Substitutions in a nanobody against a Blautia transposon-transfer assisting protein

The target is a transposon-transfer assisting family protein from unclassified Blautia, or possibly one domain of it: MKLTVEEMILMKSFDHSKRSTAVASIAAEVTSMTDPELKKMCMDLKEKIAAMPDSEFTAIDFTVYDEDLVNAG

The starting nanobody, numbered sequentially along its chain, is: QVQLQESGGGLVQPGGSLRLSCAASGDTSGVLVNGWYRQAPGHQRELVAVKYAFSGTGYTESVKGRFTISRDNARKMVYLQMNSLKPEDTAVYYCNAIQVRFGGGGYRAYDYWGQGTQVTVSS

Predicted structure:
């Protein structure tokens, strides 16, 4: 299961140190979100990473996308 | 759409300080990443500092400990505090925002850039 560029950006906005922490962080922030589109995107991402094995989540390299994302523009 | 406008650039002596400001207007919902970039003549644009909406910050090695990025959501402002400035910091500084929205059949990332502000560090 792979994250898209957009999902990577969203995930980097949360604590992504481990899968369980990431799920909890997204859940906590969603409760106060008023933007329905962002809320749905966050809930979809949360479900996706909750269904993922821990080993798969740990293998994601979030550091690579900082350079590519910011320079790709 | 998001519009960004930098201010606070200028001429400063080595060792001095400047605070750059980036004012955002328009629909800033879904802005997840704010960044500062710089470009000196004859060089590629480089990332200087980044701020994520719900988590921490990052800096390029050459500015770490000297520059601080911060974000004021209520005022729709992003700042770059630049201390201990060196001639090597001379560049045009650009602010950047990355907004994620649903569009075109999926989630999309949109980049927005300011016009830039000149920082010159010279004795």
């Amino acid at each position: 299961m792979k994250l898209t560029v957009e999902e990577m950006i969203l995930m980097k906005s949360f604590d992504h140190s481990k899968r369980s922490t990431a799920v909890a962080s997204i859940a906590a922030e969603v409760t106060s979100m008023t933007d329905p589109e962002l809320k749905k995107m966050c809930m979809d991402l949360k479900e996706k990473i909750a269904a993922m094995p821990d080993s798969e989540f740990t293998a994601i390299d979030f550091t690579v996308y900082d350079e590519d994302l910011v320079n790709a523009g | 759409q998001v519009q960004l406008q930098e201010s606070g650039g200028g001429l400063v002596q080595p060792g001095g300080s400047l605070r750059l400001s980036c004012a955002a207007s328009g629909d800033t919902s879904g802005v997840l990443v704010n960044g500062w970039y710089r470009q000196a003549p004859g060089h590629q644009r480089e990332l200087v500092a980044v701020k994520y909406a719900f988590s921490g910050t990052g800096y390029t090695e050459s500015v770490k400990g000297r520059f601080t990025i911060s974000r004021d959501n209520a005022r729709k402002m992003v700042y770059l505090q630049m201390n201990s400035l060196k001639p090597e910091d001379t560049a045009v500084y650009y602010c950047n925002a990355i907004q994620v929205r649903f569009g075109g059949g999926g989630y999309r990332a949109y980049d927005y850039w300011g016009q830039g502000t000149q920082v010159t560090v010279s004795s």

All structures and effects described here are computed predictions, and none has been measured in the laboratory.

The first variant carries Y52→H in the nanobody's CDR2, and predicted affinity falls sharply. Y52 rests against the target's K12 and hydrogen-bonds to its D66. Histidine is shorter and may be unable to reach both, although the variant has no reliable modelled pose to confirm this.

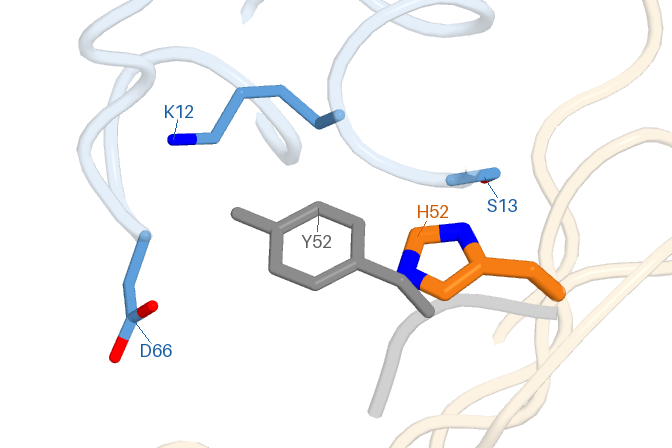
Y52→H beside target residues K12, S13 and D66, with the old side chain gray, the new one orange and the target's residues blue. In every panel, a dashed line is a polar contact in that particular model; the text goes by what most predictions agree on, which may be fewer bonds.

With A109→Y in CDR3, predicted affinity stays about the same. The alanine only grazes the target's E6 and I9, whereas tyrosine lies against both and reaches V5 as the pose shifts. Extra contact does not necessarily bring a gain, and A109 stays.

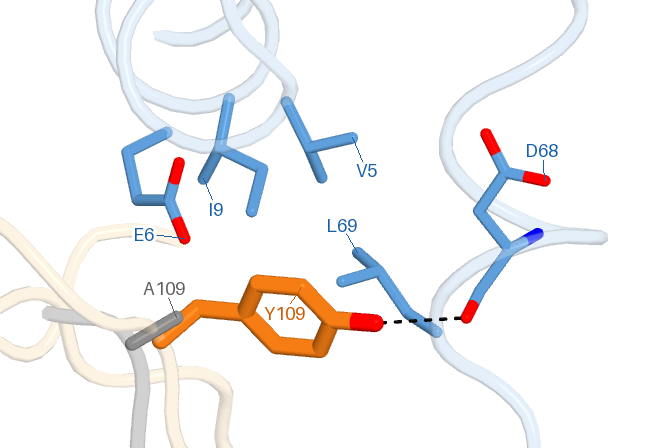
A109→Y with target residues V5, E6 and I9.

L32→E, in CDR1, brings a large fall in predicted affinity. The leucine sits on the target's I9 and L10, two hydrophobic helix residues. The variant cannot be placed with confidence, plausibly because a carboxylate there would give up water without gaining a partner.

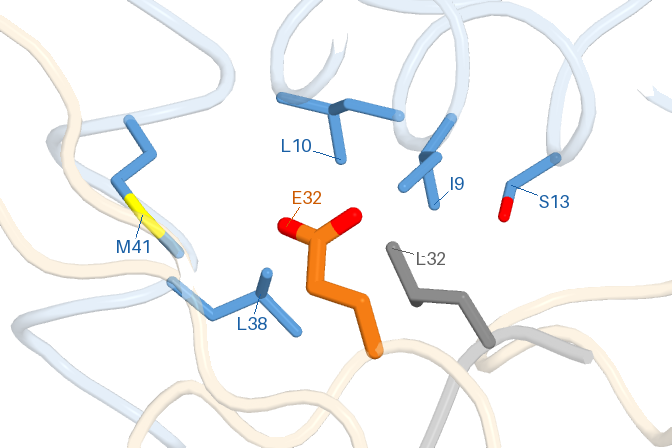
L32→E with target residues I9, L10 and S13.

The next variant pairs Y52→L with G103→A in CDR3, and predicted affinity falls steeply. Leucine cannot make the tyrosine's hydrogen bond to the target's D66, while G103 has no stable target contact to lose. That makes position 52 the likelier cause, but the two substitutions are not separated and the pose is uncertain.

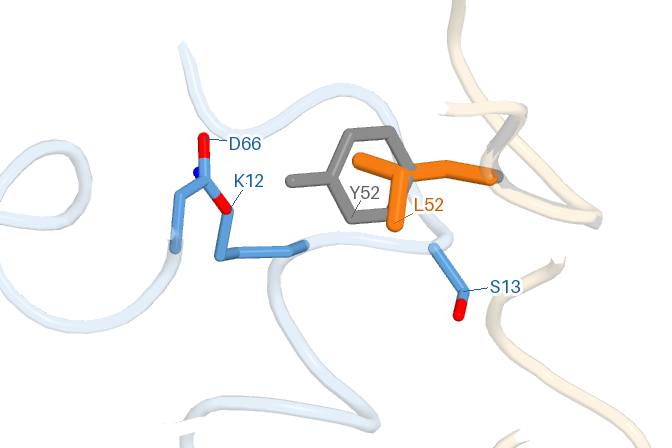
Y52→L, laid onto the earlier design's pose, with target residues K12, S13 and D66.

When L32→R is combined with I98→R in CDR3, predicted affinity falls far below that of the starting design. Both original side chains touch the target's I9, so the pair brings two long, charged groups to a hydrophobic spot. No dependable pose emerges, and either arginine could be responsible.

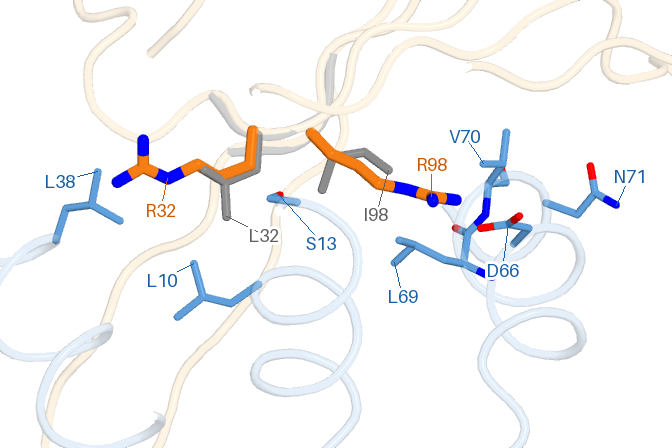
L32→R and I98→R, laid onto the earlier design's pose, with target residues including L10, S13, D66 and V70.

Y52→D together with F54→I, both in CDR2, makes predicted affinity fall heavily. F54 lies across the target's S13, F14, E29 and M33, and its backbone hydrogen-bonds to that of S13. The variant removes two aromatic rings and may put a negative charge near the target's D66. Either could explain why it finds no convincing pose.

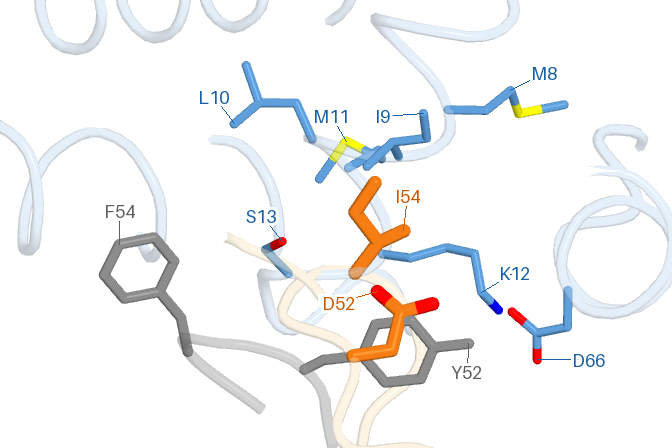
Y52→D and F54→I, laid onto the earlier design's pose, with target residues including K12, S13 and D66.

F54→V alone also causes a large fall in predicted affinity. Valine retains the backbone groups that bond to the target's S13, but is probably too small to span the surface from F14 to M33. Its placement is too uncertain to show new contacts.

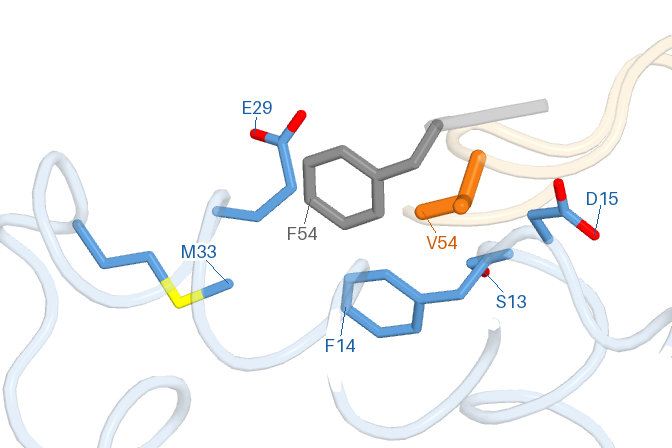
F54→V, laid onto the earlier design's pose, with target residues S13, F14, E29 and M33.

With L32→Y, predicted affinity falls a long way, and the pose is unresolved. Tyrosine is uncharged, so charge alone cannot account for the results at this position. The site against the target's I9 and L10 seems to suit a compact, nonpolar side chain.

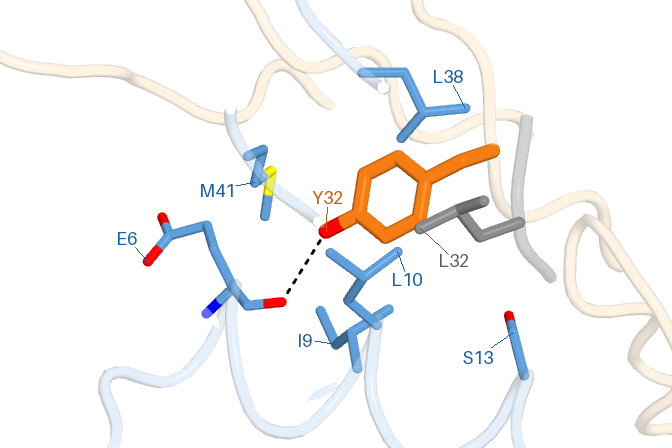
L32→Y with target residues I9, L10, S13 and M41.

R108→V in CDR3 leaves predicted affinity essentially unchanged. Arginine and valine both just brush the target's E6, suggesting that the positive charge contributes little. A few contacts change elsewhere, and the starting sequence remains the best design so far.

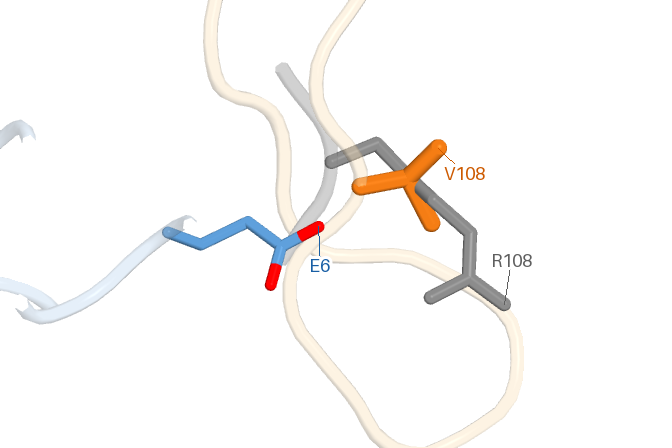
R108→V with target residue E6.

Two CDR3 substitutions, F102→L and Y107→Q, come next, and predicted affinity rises. L102 keeps the phenylalanine's backbone hydrogen bond and packing with the target's E37, and adds contact with M41. Q107 still lies against the target's E6 and M41, but lacks the tyrosine's hydrogen bonds to D44 and the M41 backbone. The pose shifts, so the smaller side chains may let the loop settle better, though this variant cannot assign the credit. Both substitutions are carried forward.

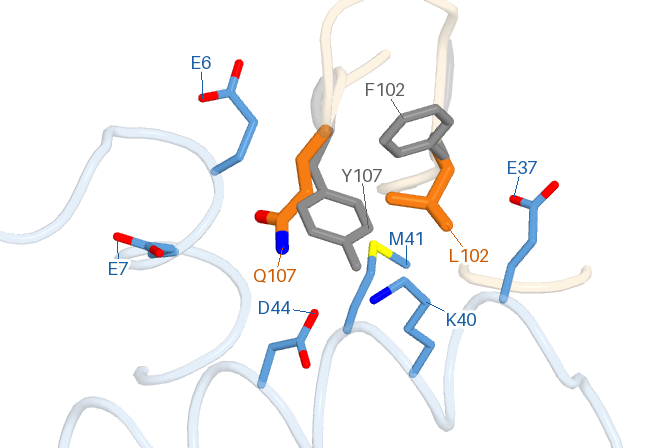
F102→L and Y107→Q with target residues E6, E37, K40, M41 and D44.

On this background, F54→L makes predicted affinity fall sharply, leaving no trustworthy pose. Leucine is larger than valine and still hydrophobic, yet it fares poorly too. The surface formed by the target's S13, F14, E29 and M33 appears to prefer a flat ring.

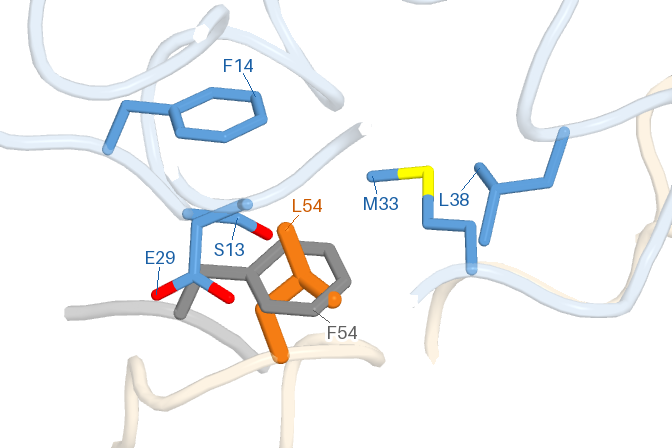
F54→L with target residues S13, F14, E29, M33 and L38.

The reversal L102→F, with Q107 retained, produces a large fall in predicted affinity. Phenylalanine touches the target's M41 but loses both the packing and the backbone hydrogen bond with E37. Leucine therefore matters when Q107 is present. Since F102 makes those E37 contacts in the starting design, the two positions probably influence each other. L102 stays.

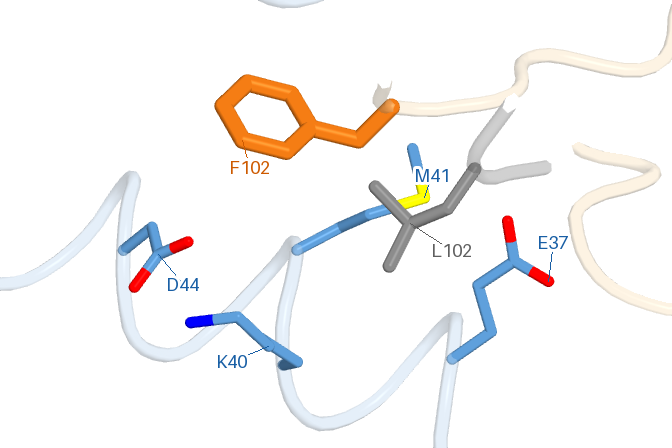
L102→F with target residues E37, K40 and M41.

With G103→R, predicted affinity rises. Where glycine makes no lasting contact, arginine forms a salt bridge with the target's E37, and the neighboring L102 gains contact with K40. The nanobody's R101 already pairs with D35 and E37 in the starting design, and this acidic patch seems to welcome a second positive charge. R103 joins the best design so far.

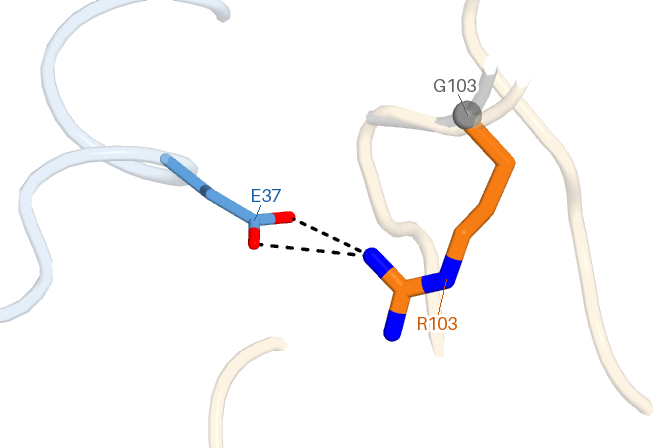
G103→R with target residue E37.

Y52→D, now on its own, makes predicted affinity fall steeply. In the best design so far, Y52 packs against the target's K12 and S13 without the D66 hydrogen bond, so the ring itself probably matters. Aspartate offers little packing surface and may be repelled by D66, but the modelled pose is too doubtful to tell.

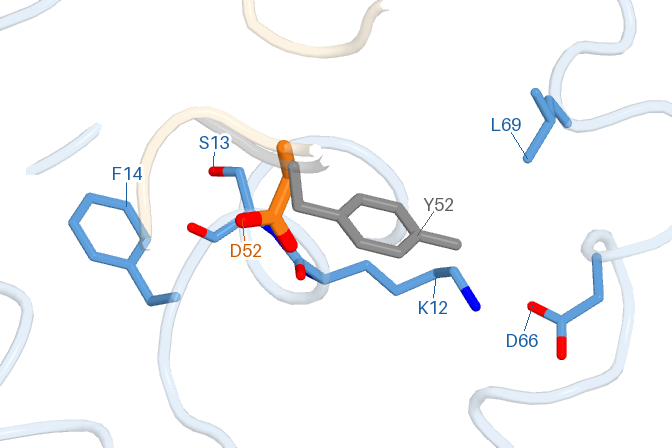
Y52→D, laid onto the earlier design's pose, with target residues K12, S13 and D66.

F54→Y adds a hydroxyl to the ring, and predicted affinity rises. Tyrosine keeps the backbone bond to the target's S13 and the packing on S13, F14, E29 and M33, though contact with L38 is lost. The hydroxyl makes no evident hydrogen bond, so local contacts do not explain the gain.

Farther away, the nanobody's V33 now meets the target's D66, framework R45 forms a salt bridge with E67, and framework L47 rests on Y65, while I98 loses the target's L69. A better seating of the whole nanobody may be the reason. Y54 is kept.

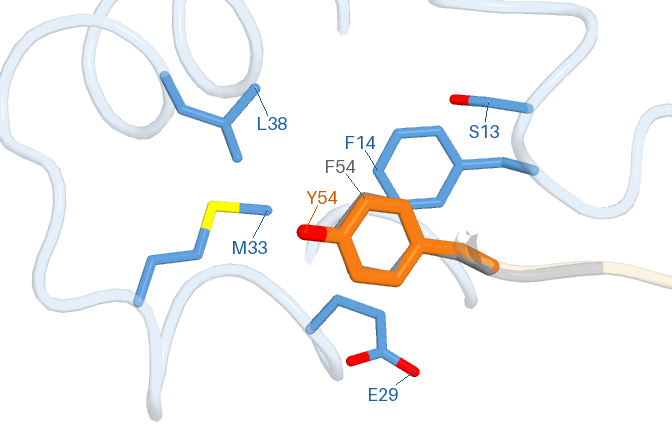
F54→Y with target residues S13, F14, E29, M33 and L38.

Enlarging the ring with Y54→W makes predicted affinity fall. Tryptophan preserves the tyrosine's contacts and reaches the target's L38 again. However, the nanobody's V33, R45 and L47 lose their hold on the target's Y65 to E67 stretch, and a few new contacts elsewhere do not appear to compensate. The bulkier ring may seat the nanobody less favorably, and tyrosine stays.

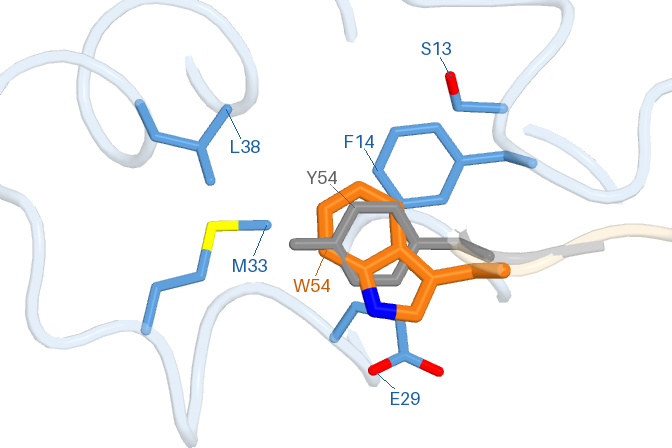
Y54→W with target residues S13, F14, E29, M33 and L38.

R101→Y and D111→K, both in CDR3, together bring a large fall in predicted affinity. Y101 only skims the target's E37 and M41, giving up the arginine's salt bridges with D35 and E37, and the bridge from the nanobody's R103 disappears as well. K111 trades the aspartate's contact with the target's V70 for a salt bridge with E67. Losing the acidic patch is the likelier cause, although neither substitution is tested alone.

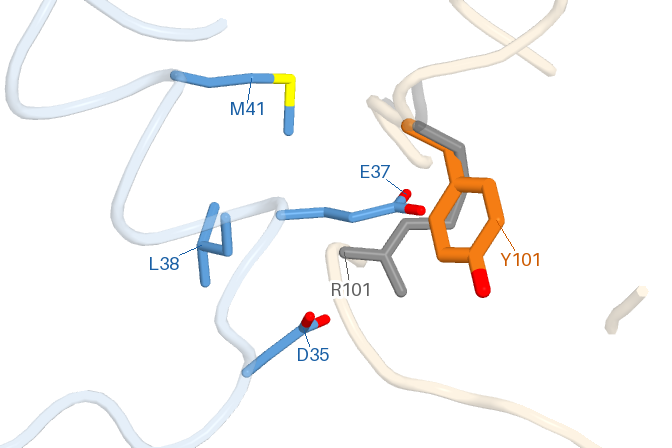
R101→Y with target residues D35, E37, L38 and M41.

With Y52→R, predicted affinity falls drastically. Here Y52 packs against the target's K12, S13 and D66 and hydrogen-bonds to D66. Arginine could in principle pair with that aspartate, but no credible pose results. Like the other replacements at this position, it probably cannot reproduce the fit of the tyrosine ring, and the target's K12 may also repel it.

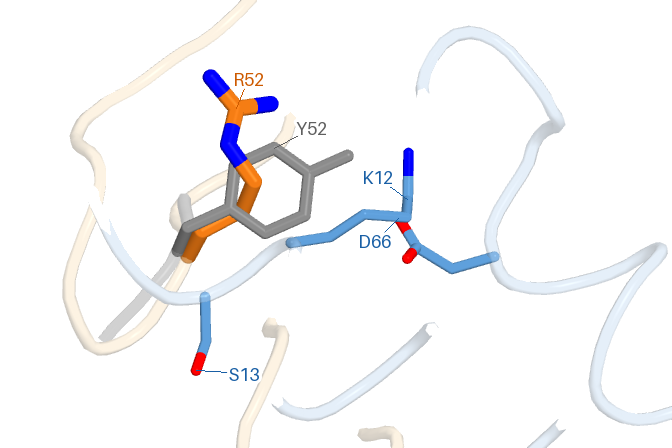
Y52→R, laid onto the earlier design's pose, with target residues K12, S13 and D66.

The best design overall carries F54→Y, F102→L, G103→R and Y107→Q. Its predicted affinity is far above that of the starting nanobody, and its interface is modelled with confidence.

Its sequence is: QVQLQESGGGLVQPGGSLRLSCAASGDTSGVLVNGWYRQAPGHQRELVAVKYAYSGTGYTESVKGRFTISRDNARKMVYLQMNSLKPEDTAVYYCNAIQVRLRGGGQRAYDYWGQGTQVTVSS

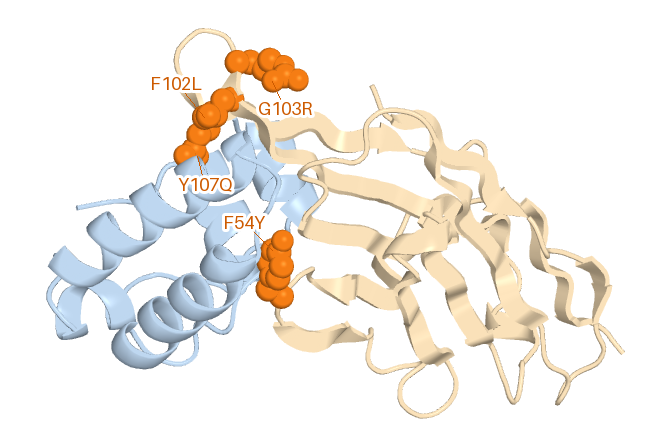
The whole final complex, with the target pale blue, the nanobody pale orange and the side chains that differ from the start as orange spheres.

Against this target, the predictions favor two aromatic side chains in CDR2. Position 52 does best with tyrosine, which lies along the target's K12 and S13 and can hydrogen-bond to D66. Position 54 needs a ring to cover the target's S13, F14, E29 and M33, with tyrosine ahead of phenylalanine and tryptophan. In CDR1, leucine at 32 suits the hydrophobic patch around the target's L10.

In CDR3, the predictions favor arginines at 101 and 103 facing the target's D35 and E37, and leucine at 102, alongside Q107, against the target's E37, K40 and M41. The nanobody's I98 and V100 supply nonpolar contact with the target's I9, and framework R45 and L47 meet E67 and Y65, though none of these four is varied alone. The substitutions at 108 and 109 make little difference.

The predictions argue against replacing Y52, using an aliphatic side chain at 54, putting charge or a large ring at 32, pairing F102 with Q107, and probably against giving up the salt bridges to the target's acidic patch.